The target is methylated-DNA--[protein]-cysteine S-methyltransferase from Actinomycetes.

Target sequence: MHSTITTPDGPFTIIADDRWVLASGWTADPKALGGLIHPRLRAGLQPTGAELVMRQAVEAVDAYYAGDVEAPSTVPVRQQSGPYRERAWETLRLVKPGNPVSYTEFAQRSGSPAAVRAAAGACARNAAALFVPCHRVLRADGTLGGFRYGPELKRRLLDRELR

Starting nanobody, numbered sequentially along the chain: EVQLVESGGGLVQAGGFLRLSCELRGSTFDVFDMAWFRQAPGKEREFVAGMSIIAHYAEFVKGRFTISRDNAKSTVYLQMSSLKPEDTAIYFCARSDLFFGSFRAEEMDYWGRGTQVTVSS

Backbone model:
């Protein structure tokens, strides 16, 4: 089940099953977004049956843009990969709005300070933007680093979370 | 092994158009960004256009070039229109596996050999 909503940053699409948000991002293209979901999770998707999770997710995005920047953190999210990357995504969910971290610090929090490239890979492969806040990871020199939806949007999200 | 193979370059008059293709070989099942860079003689490689889930464009080419991606054919395209002599360069396809949406040359993991585009006045 997918839904696209209008936000101040443009269309935002959410893909969910009956229990979890599986993907989300600033695009109106649910097919491209669905390609980010692990095939095993994608195989369980149905056209209907996700109404409760979808309502929770949509309400959280609306609340985020209305000033409740912590609202996305309560939405149930599921992503599948190897143990390190799944732990890194769990760690990302703990990064508070207004308190971004460097790739090095994120790697340390994810259990291995030497694994900066693997930590960057977790950010790159995050299918559930906003709900898993990969936009809160920056380069050590203060530059933005990677963000699938572009540096201008990454800056706007970070600025909103300082308010 | 990942290989990127560009095609579609050539000689064209100013105001003309070209379509560049970049075929990805040795593909993986993972997610990655694709980008086009260019390098004119005596200059550094510069970003032209990139495709993640959405398209990204350098300021100097906005409105003239369109990037697209056909995952079924493992191919990325750069449709170039309103070409200018200043667009003359070797165009490189690149792939990033880690730093999506940033499109820095030093952060690209794989490069093609390049295809020459020459725009005559």
């Amino acid at each position: 089940m997918h839904s696209t909503i209008t936000t101040p940053d443009g269309p935002f699409t959410i893909i969910a099953d009956d229990r979890w948000v599986l993907a989300s991002g600033w695009t109106a293209d649910p097919k491209a977004l669905g390609g980010l979901i692990h095939p095993r999770l994608r195989a369980g998707l149905q056209p209907t049956g996700a109404e409760l999770v979808m309502r929770q997710a949509v309400e959280a995005v609306d609340a985020y843009y209305a000033g409740d920047v912590e609202a996305p953190s309560t939405v149930p999210v599921r992503q599948q990969s190897g143990p390190y990357r799944e732990r890194a995504w769990e760690t990302l969910r703990l990064v508070k709005p207004g308190n971004p971290v460097s790739y090095t610090e994120f790697a340390q929090r994810s259990g291995s300070p030497a694994a900066v490239r693997a930590a960057a890979g977790a950010c790159a492969r995050n299918a559930a933007a906003l709900f898993v806040p990969c936009h809160r990871v920056l380069r050590a020199d203060g530059t933005l680093g990677g963000f699938r939806y572009g540096p201008e949007l990454k800056r706007r999200l970070l600025d909103r979370e300082l308010r | 092994e990942v290989q990127l193979v560009e095609s579609g370059g050539g000689l064209v008059q100013a105001g003309g158009f070209l379509r560049l293709s970049c075929e990805l070989r040795g593909s993986t099942f993972d997610v990655f960004d694709m980008a086009w860079f260019r390098q004119a003689p005596g200059k550094e490689r510069e970003f032209v256009a990139g495709m993640s889930i959405i398209a990204h464009y350098a300021e100097f080419v906005k409105g003239r070039f369109t990037i697209s991606r056909d995952n079924a054919k493992s191919t990325v395209y750069l449709q170039m229109s309103s070409l200018k002599p200043e667009d003359t360069a070797i165009y490189f396809c690149a792939r990033s596996d880690l730093f999506f949406g940033s499109f820095r040359a030093e952060e690209m993991d794989y490069w093609g050999r390049g295809t020459q585009v020459t725009v005559s006045s």

All structures and binding effects described here came from computer models of the interface, and none was measured.

## Round 1: F99V

Phe99, in the binder's CDR3, rested against Tyr103 and Ala120 in the target's helices. With valine in its place, the nanobody was predicted to bind more weakly, and the starting design remained the parent.

The variant could not be placed on the target with confidence. Valine is short and branches close to the backbone, so it probably could not cover the surface that the phenyl ring had reached.

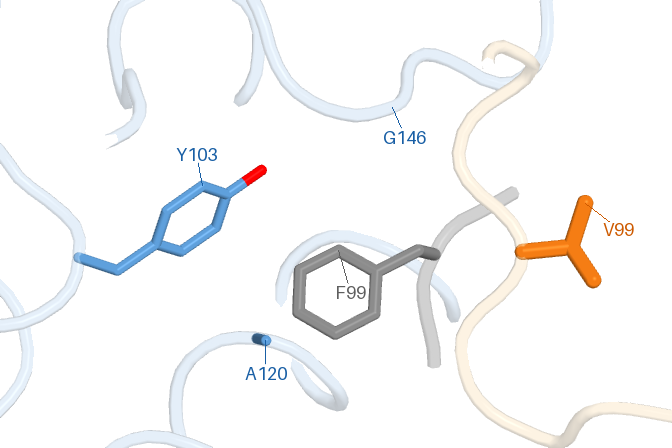
The F99V swap near Tyr103, Ala120 and Gly146, with the old side chain in gray, the new one in orange and the target's residues in blue. Here and below, any dashes link polar atoms that lie close in one sampled model; the text counts only contacts that most of the models share.

## Round 2: S102D

Ser102 of CDR3 grazed the target's loop residues Arg139, Gly145 and Gly146. Changing it to aspartate was predicted to be deleterious, and the swap was dropped.

No reliable binding geometry emerged. Although an acid might have paired with Arg139, it may have been costly to bring a carboxylate close to the glycine backbone, with its carbonyl oxygens.

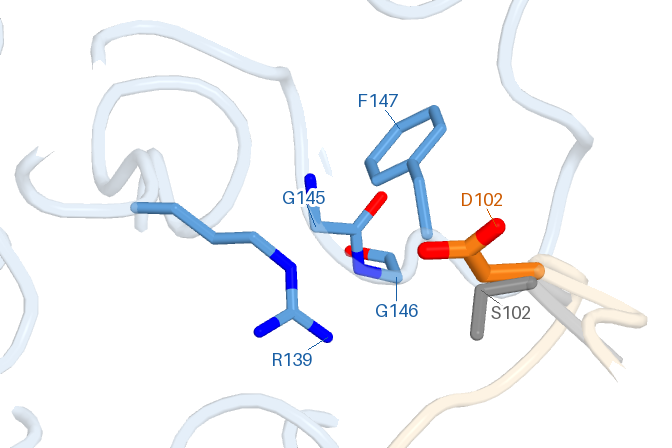
S102D and the target's Arg139, Gly145, Gly146 and Phe147.

## Round 3: F100K

The ring of the binder's Phe100 lay against target Ala124 and Arg148, while its backbone formed a hydrogen bond with the backbone of target Phe147. Lysine here greatly reduced predicted binding, so the parent kept its phenylalanine.

The modelled complex was too uncertain to show new contacts. The swap likely did harm in two ways, by removing a flat hydrophobic surface and by bringing positive charge to an arginine-rich patch.

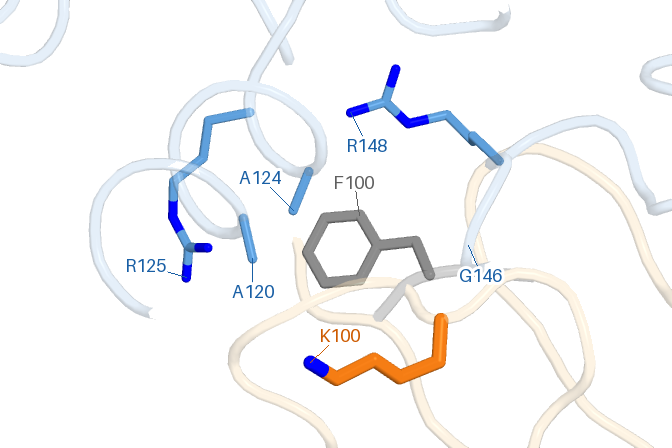
F100K laid onto the parent's pose, with target Ala120, Ala124, Arg125, Gly146 and Arg148.

## Round 4: L98Y

Leu98 in CDR3 touched Arg117 and Ala120 on a helical part of the target. When it became tyrosine, predicted binding was essentially unchanged, and leucine was retained.

Tyr98 still leaned on Arg117 but no longer on Ala120, and the salt bridge between binder Asp30 and target Arg125 disappeared. The position seemed to have room for a ring, perhaps because either side chain can lie along an arginine.

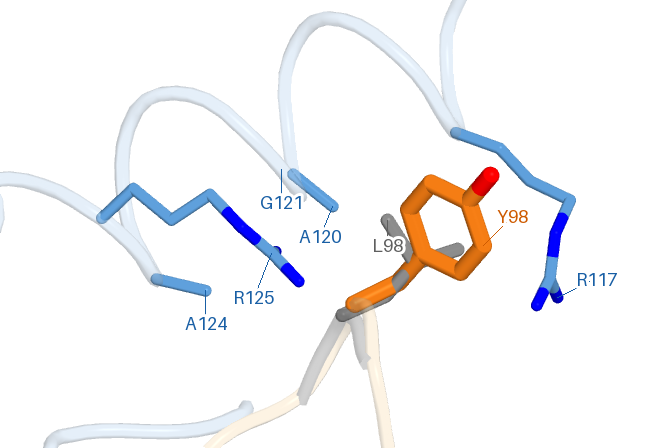
L98Y beside target Arg117, Ala120, Gly121, Ala124 and Arg125.

## Round 5: D97E and E107D

Two CDR3 acids changed length together. Asp97, which had a backbone hydrogen bond to target Arg125, became glutamate, and Glu107, which formed a salt bridge with target Arg139, became aspartate. The variant was predicted to bind much more tightly and became the parent.

Asp107 kept the bridge to Arg139, whereas Glu97 had no consistent partner in this model. The binder's Phe99 gained packing against target Gly145 and Gly146. Meanwhile, binder Val31 lost its backbone hydrogen bond to Arg125, and binder Arg104 stopped packing against Arg139. CDR3 may have settled into a better fit, but the contacts did not clearly account for so large a gain, and neither swap could be credited alone.

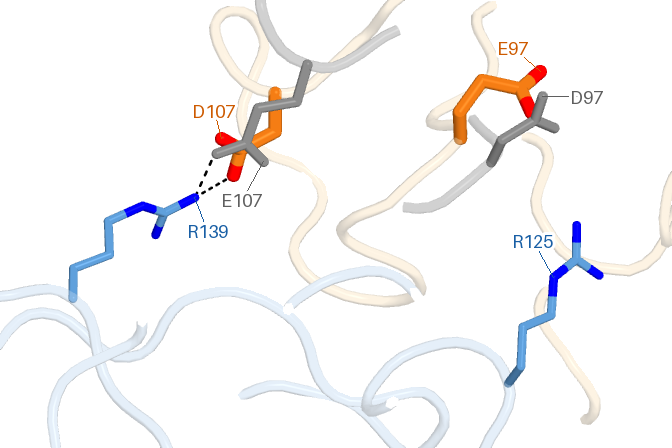
D97E and E107D with the target's Arg125 and Arg139.

## Round 6: I53L and G101E

Ile53 in CDR2 sat against target Ala32 and Leu33 as well as the loop residues Arg148 and Tyr149. Gly101 in CDR3 lightly brushed target Phe147, Arg148, Gly150 and Pro151. Replacing them with leucine and glutamate, respectively, was predicted to be strongly deleterious, and neither swap was kept.

The model gave no dependable placement for this variant. Leucine's different branching may have fitted poorly, or glutamate may have crowded a spot where there had been no side chain. The pairing left the two possibilities unresolved.

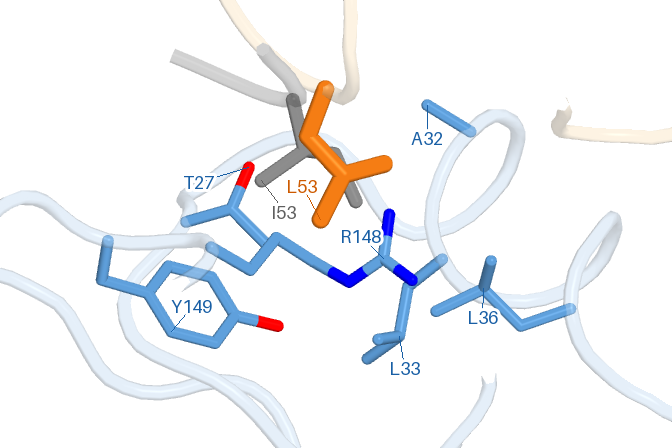
I53L among target Thr27, Ala32, Leu33, Leu36, Arg148 and Tyr149.

## Round 7: H56F

In the parent, His56 of CDR2 rested on target Tyr149. Phenylalanine at this position improved predicted binding and was carried forward.

Phe56 kept the Tyr149 contact and extended onto target Gly150. Elsewhere, binder Phe32 came to lie against target Arg125, and Phe99 against Arg139. A slightly larger, less polar ring probably covered the tyrosine and the neighbouring glycine better, with a smaller cost for shedding water.

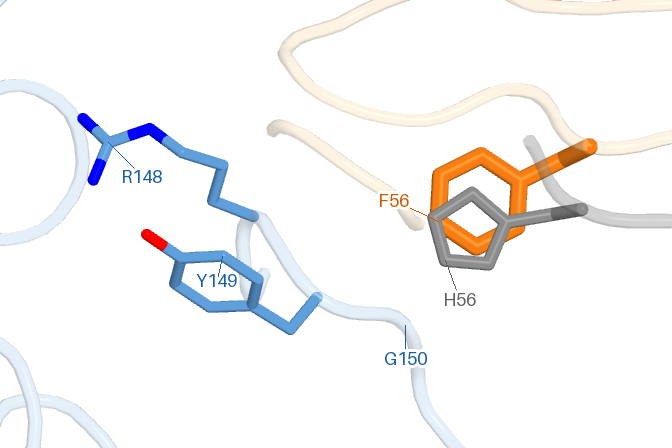
H56F next to target Arg148, Tyr149 and Gly150.

## Round 8: G101R

The binder's Gly101, in glancing contact with target Phe147, Gly150 and Pro151, was changed to arginine. The nanobody was predicted to bind far more weakly, and the parent stayed as it was.

Where this variant would sit was unclear. Since the round with glutamate here had also fared badly, size seemed a likelier cause than charge. Glycine may let CDR3 approach the target closely, or adopt a turn that other residues would strain.

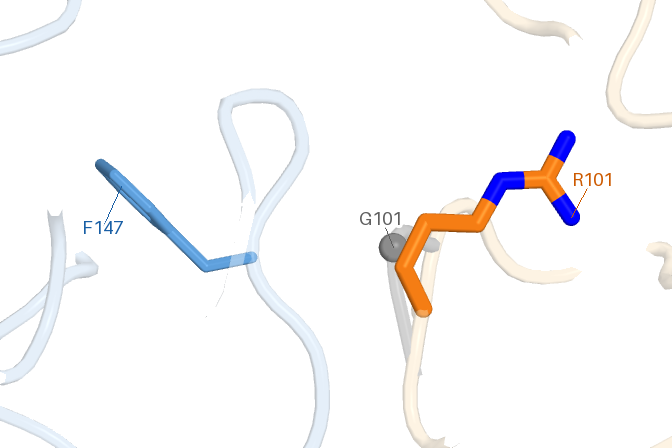
G101R beside the target's Phe147.

## Round 9: F100Y and D107L

Phe100, which packed against target Ala124 and Arg148 and was backbone-bonded to Phe147, became tyrosine. At the same time Asp107, the binder's salt-bridge partner for Arg139, became leucine. Predicted binding fell sharply, and both swaps were discarded.

No trustworthy complex was obtained. Leucine cannot form a salt bridge, and tyrosine's hydroxyl may have lacked room or a partner. Either change, or both, could have caused the loss.

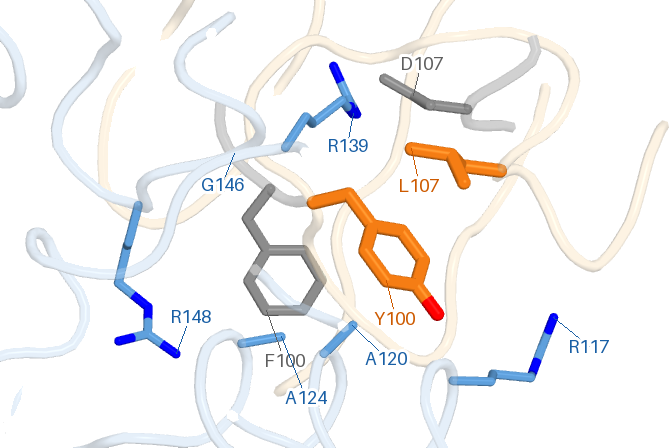
F100Y and D107L with target Arg117, Ala120, Ala124, Arg139, Gly146 and Arg148.

## Round 10: V31L

Val31 in CDR1 only skimmed target Leu36. Lengthening it to leucine was predicted to be neutral, so valine stayed.

Leu31 came near target Gly35, Leu36 and Arg125 without settling firmly on any of them. The position appeared to lie at the rim of the interface, where an extra carbon buried little.

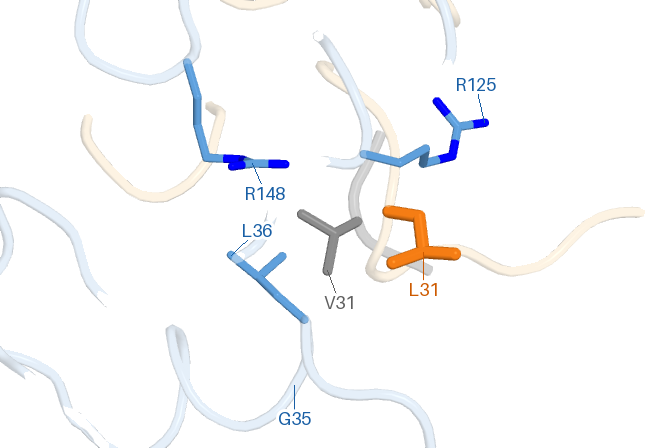
V31L near target Gly35, Leu36, Arg125 and Arg148.

## Round 11: R104Y

Arg104 of the binder's CDR3 lay close to target Arg139, putting like charges side by side. With tyrosine there, the design was predicted to bind much more weakly, and the swap was not adopted.

The variant's position on the target was uncertain. Removing an apparent repulsion might have been expected to help, and the parent's contacts did not explain the result. One possibility was that Arg104 supported the shape of CDR3.

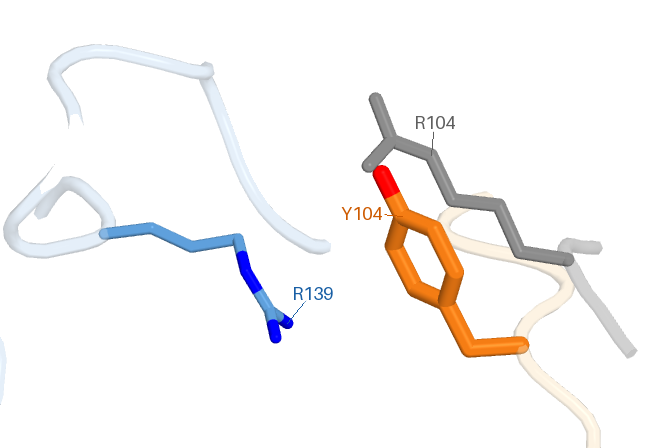
R104Y and the target's Arg139.

## Round 12: E97I

The binder's Glu97 made only faint contact with target Ala124 and Arg125 in the parent. Isoleucine in its place was predicted to be highly deleterious, and glutamate was kept.

No convincing bound arrangement was found. Both aspartate and glutamate had been accommodated here, which suggested that negative charge near the target's arginines mattered even without a steady salt bridge. A branched hydrophobic residue might also have distorted the base of CDR3.

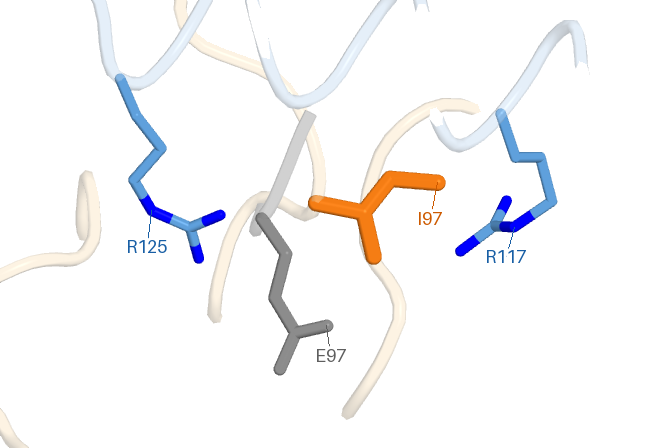
E97I superimposed on the parent's pose, with target Arg117 and Arg125.

## Round 13: S52T

Ser52 in CDR2 just reached target Arg148. The swap to threonine was predicted to be beneficial, and this variant became the parent.

Thr52 packed against Arg148 and formed a hydrogen bond with its backbone. Threonine keeps serine's hydroxyl and adds a methyl group, which probably supplied some packing while holding the hydroxyl in a useful orientation.

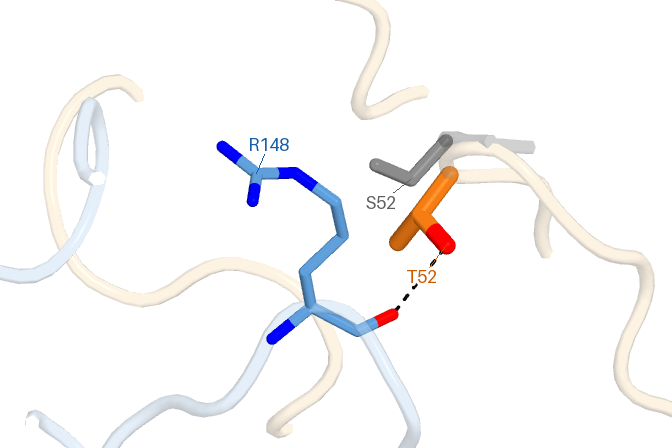
S52T beside the target's Arg148.

## Round 14: G101W

Gly101 of the binder, still only brushing target Phe147, Gly150 and Pro151, was replaced with tryptophan. Predicted binding was greatly reduced, so glycine remained.

Trp101 did pack against target Gly146 and Phe147, but its neighbours lost ground. Phe99 came off Gly146, and Phe100 lost both its contact with Ala124 and its backbone hydrogen bond to Phe147. The added bulk apparently displaced the tip of CDR3, in line with the other results at this position.

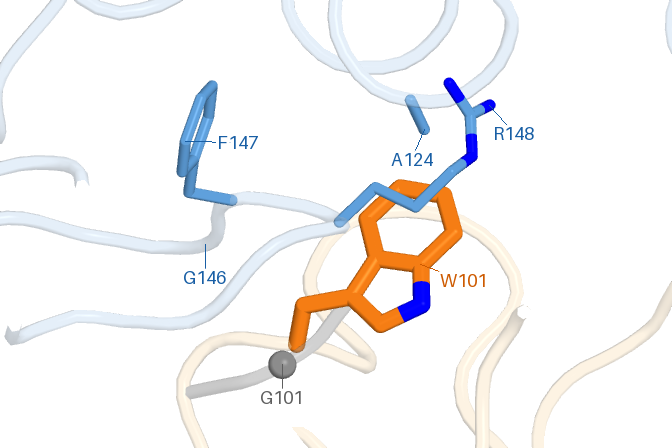
G101W with target Ala124, Gly146, Phe147 and Arg148.

## Round 15: F99I and R104I

Two CDR3 residues became isoleucine: Phe99, which now covered target Tyr103, Ala120, Gly145 and Gly146, and Arg104, which still sat near target Arg139. The pair was predicted to weaken binding severely and was set aside.

Ile99 only grazed the ring's former partners and Arg139, while Ile104 scarcely reached Arg139. The binder's Leu98 also lost its packing on Ala120. As with valine, a short branched residue at 99 seemed unable to replace the ring, although its share of the loss could not be separated from that of R104I.

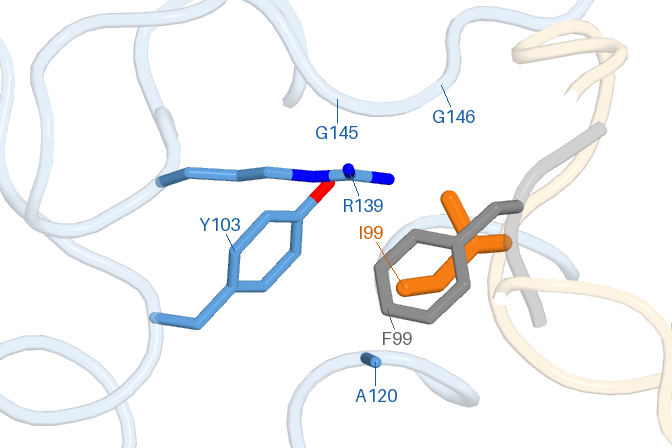
F99I among target Tyr103, Ala120, Arg139, Gly145 and Gly146.

## Round 16: R104P

The binder's Arg104, next to the like charge of target Arg139, was changed to proline. This variant was predicted to bind far more weakly, and the parent was retained.

Pro104 had no lasting contact with the target. Phe99 lost its packing on Ala120, and Glu97 lost a backbone hydrogen bond to Arg125 that was present in this parent. Such distant changes suggested a shift in CDR3. Proline restricts the backbone, but the poor results with tyrosine and, in a pair, isoleucine pointed to a role for the arginine itself.

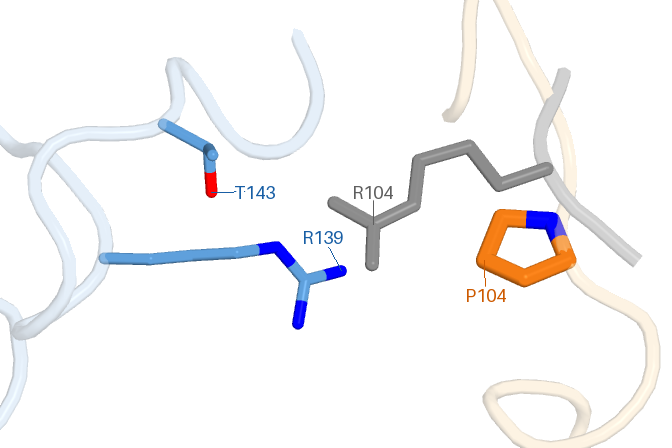
R104P near target Arg139 and Thr143.

## What the predictions favor

The best design was the parent from round 13, carrying S52T, H56F, D97E and E107D. It was predicted to bind much more tightly than the starting nanobody, with a confidently modelled interface.

Final sequence: EVQLVESGGGLVQAGGFLRLSCELRGSTFDVFDMAWFRQAPGKEREFVAGMTIIAFYAEFVKGRFTISRDNAKSTVYLQMSSLKPEDTAIYFCARSELFFGSFRAEDMDYWGRGTQVTVSS

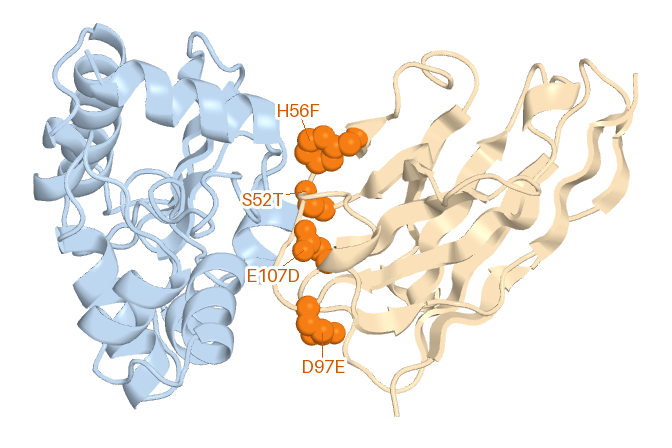
The whole final complex, with the target in pale blue, the binder in pale orange and the side chains that differ from the start as orange spheres.

The predictions favored a hydrophobic CDR3 tip flanked by acids. In the final model, the binder's Phe99 covered target Tyr103, Ala120, Gly145 and Gly146, while Phe100 lay against Ala124 and Arg125 and was backbone-bonded to Phe147. Leu98 packed on Arg117 and Ala120, where tyrosine served about equally well. The binder's Glu97, Asp107 and Asp109 formed salt bridges with target Arg125, Arg139 and Arg117, respectively, though Asp109 was never varied.

In CDR2, the models favored close packing on the target loop from Arg148 to Gly150. Threonine at 52 offered a hydrogen bond and packing at Arg148, and phenylalanine at 56 covered Tyr149 and Gly150. Ile53 and Ile54 added hydrophobic contact with Tyr149, and Ile53 also reached Ala32 and Leu33.

The changes to avoid, on these predictions, were short branched residues at binder position 99, lysine at 100, aspartate at 102 and a hydrophobic replacement for the acid at 97. Position 101 was best left as glycine, since even a side chain that made new contacts lowered predicted binding. Position 104 was best left as arginine, despite the like charge beside it on the target.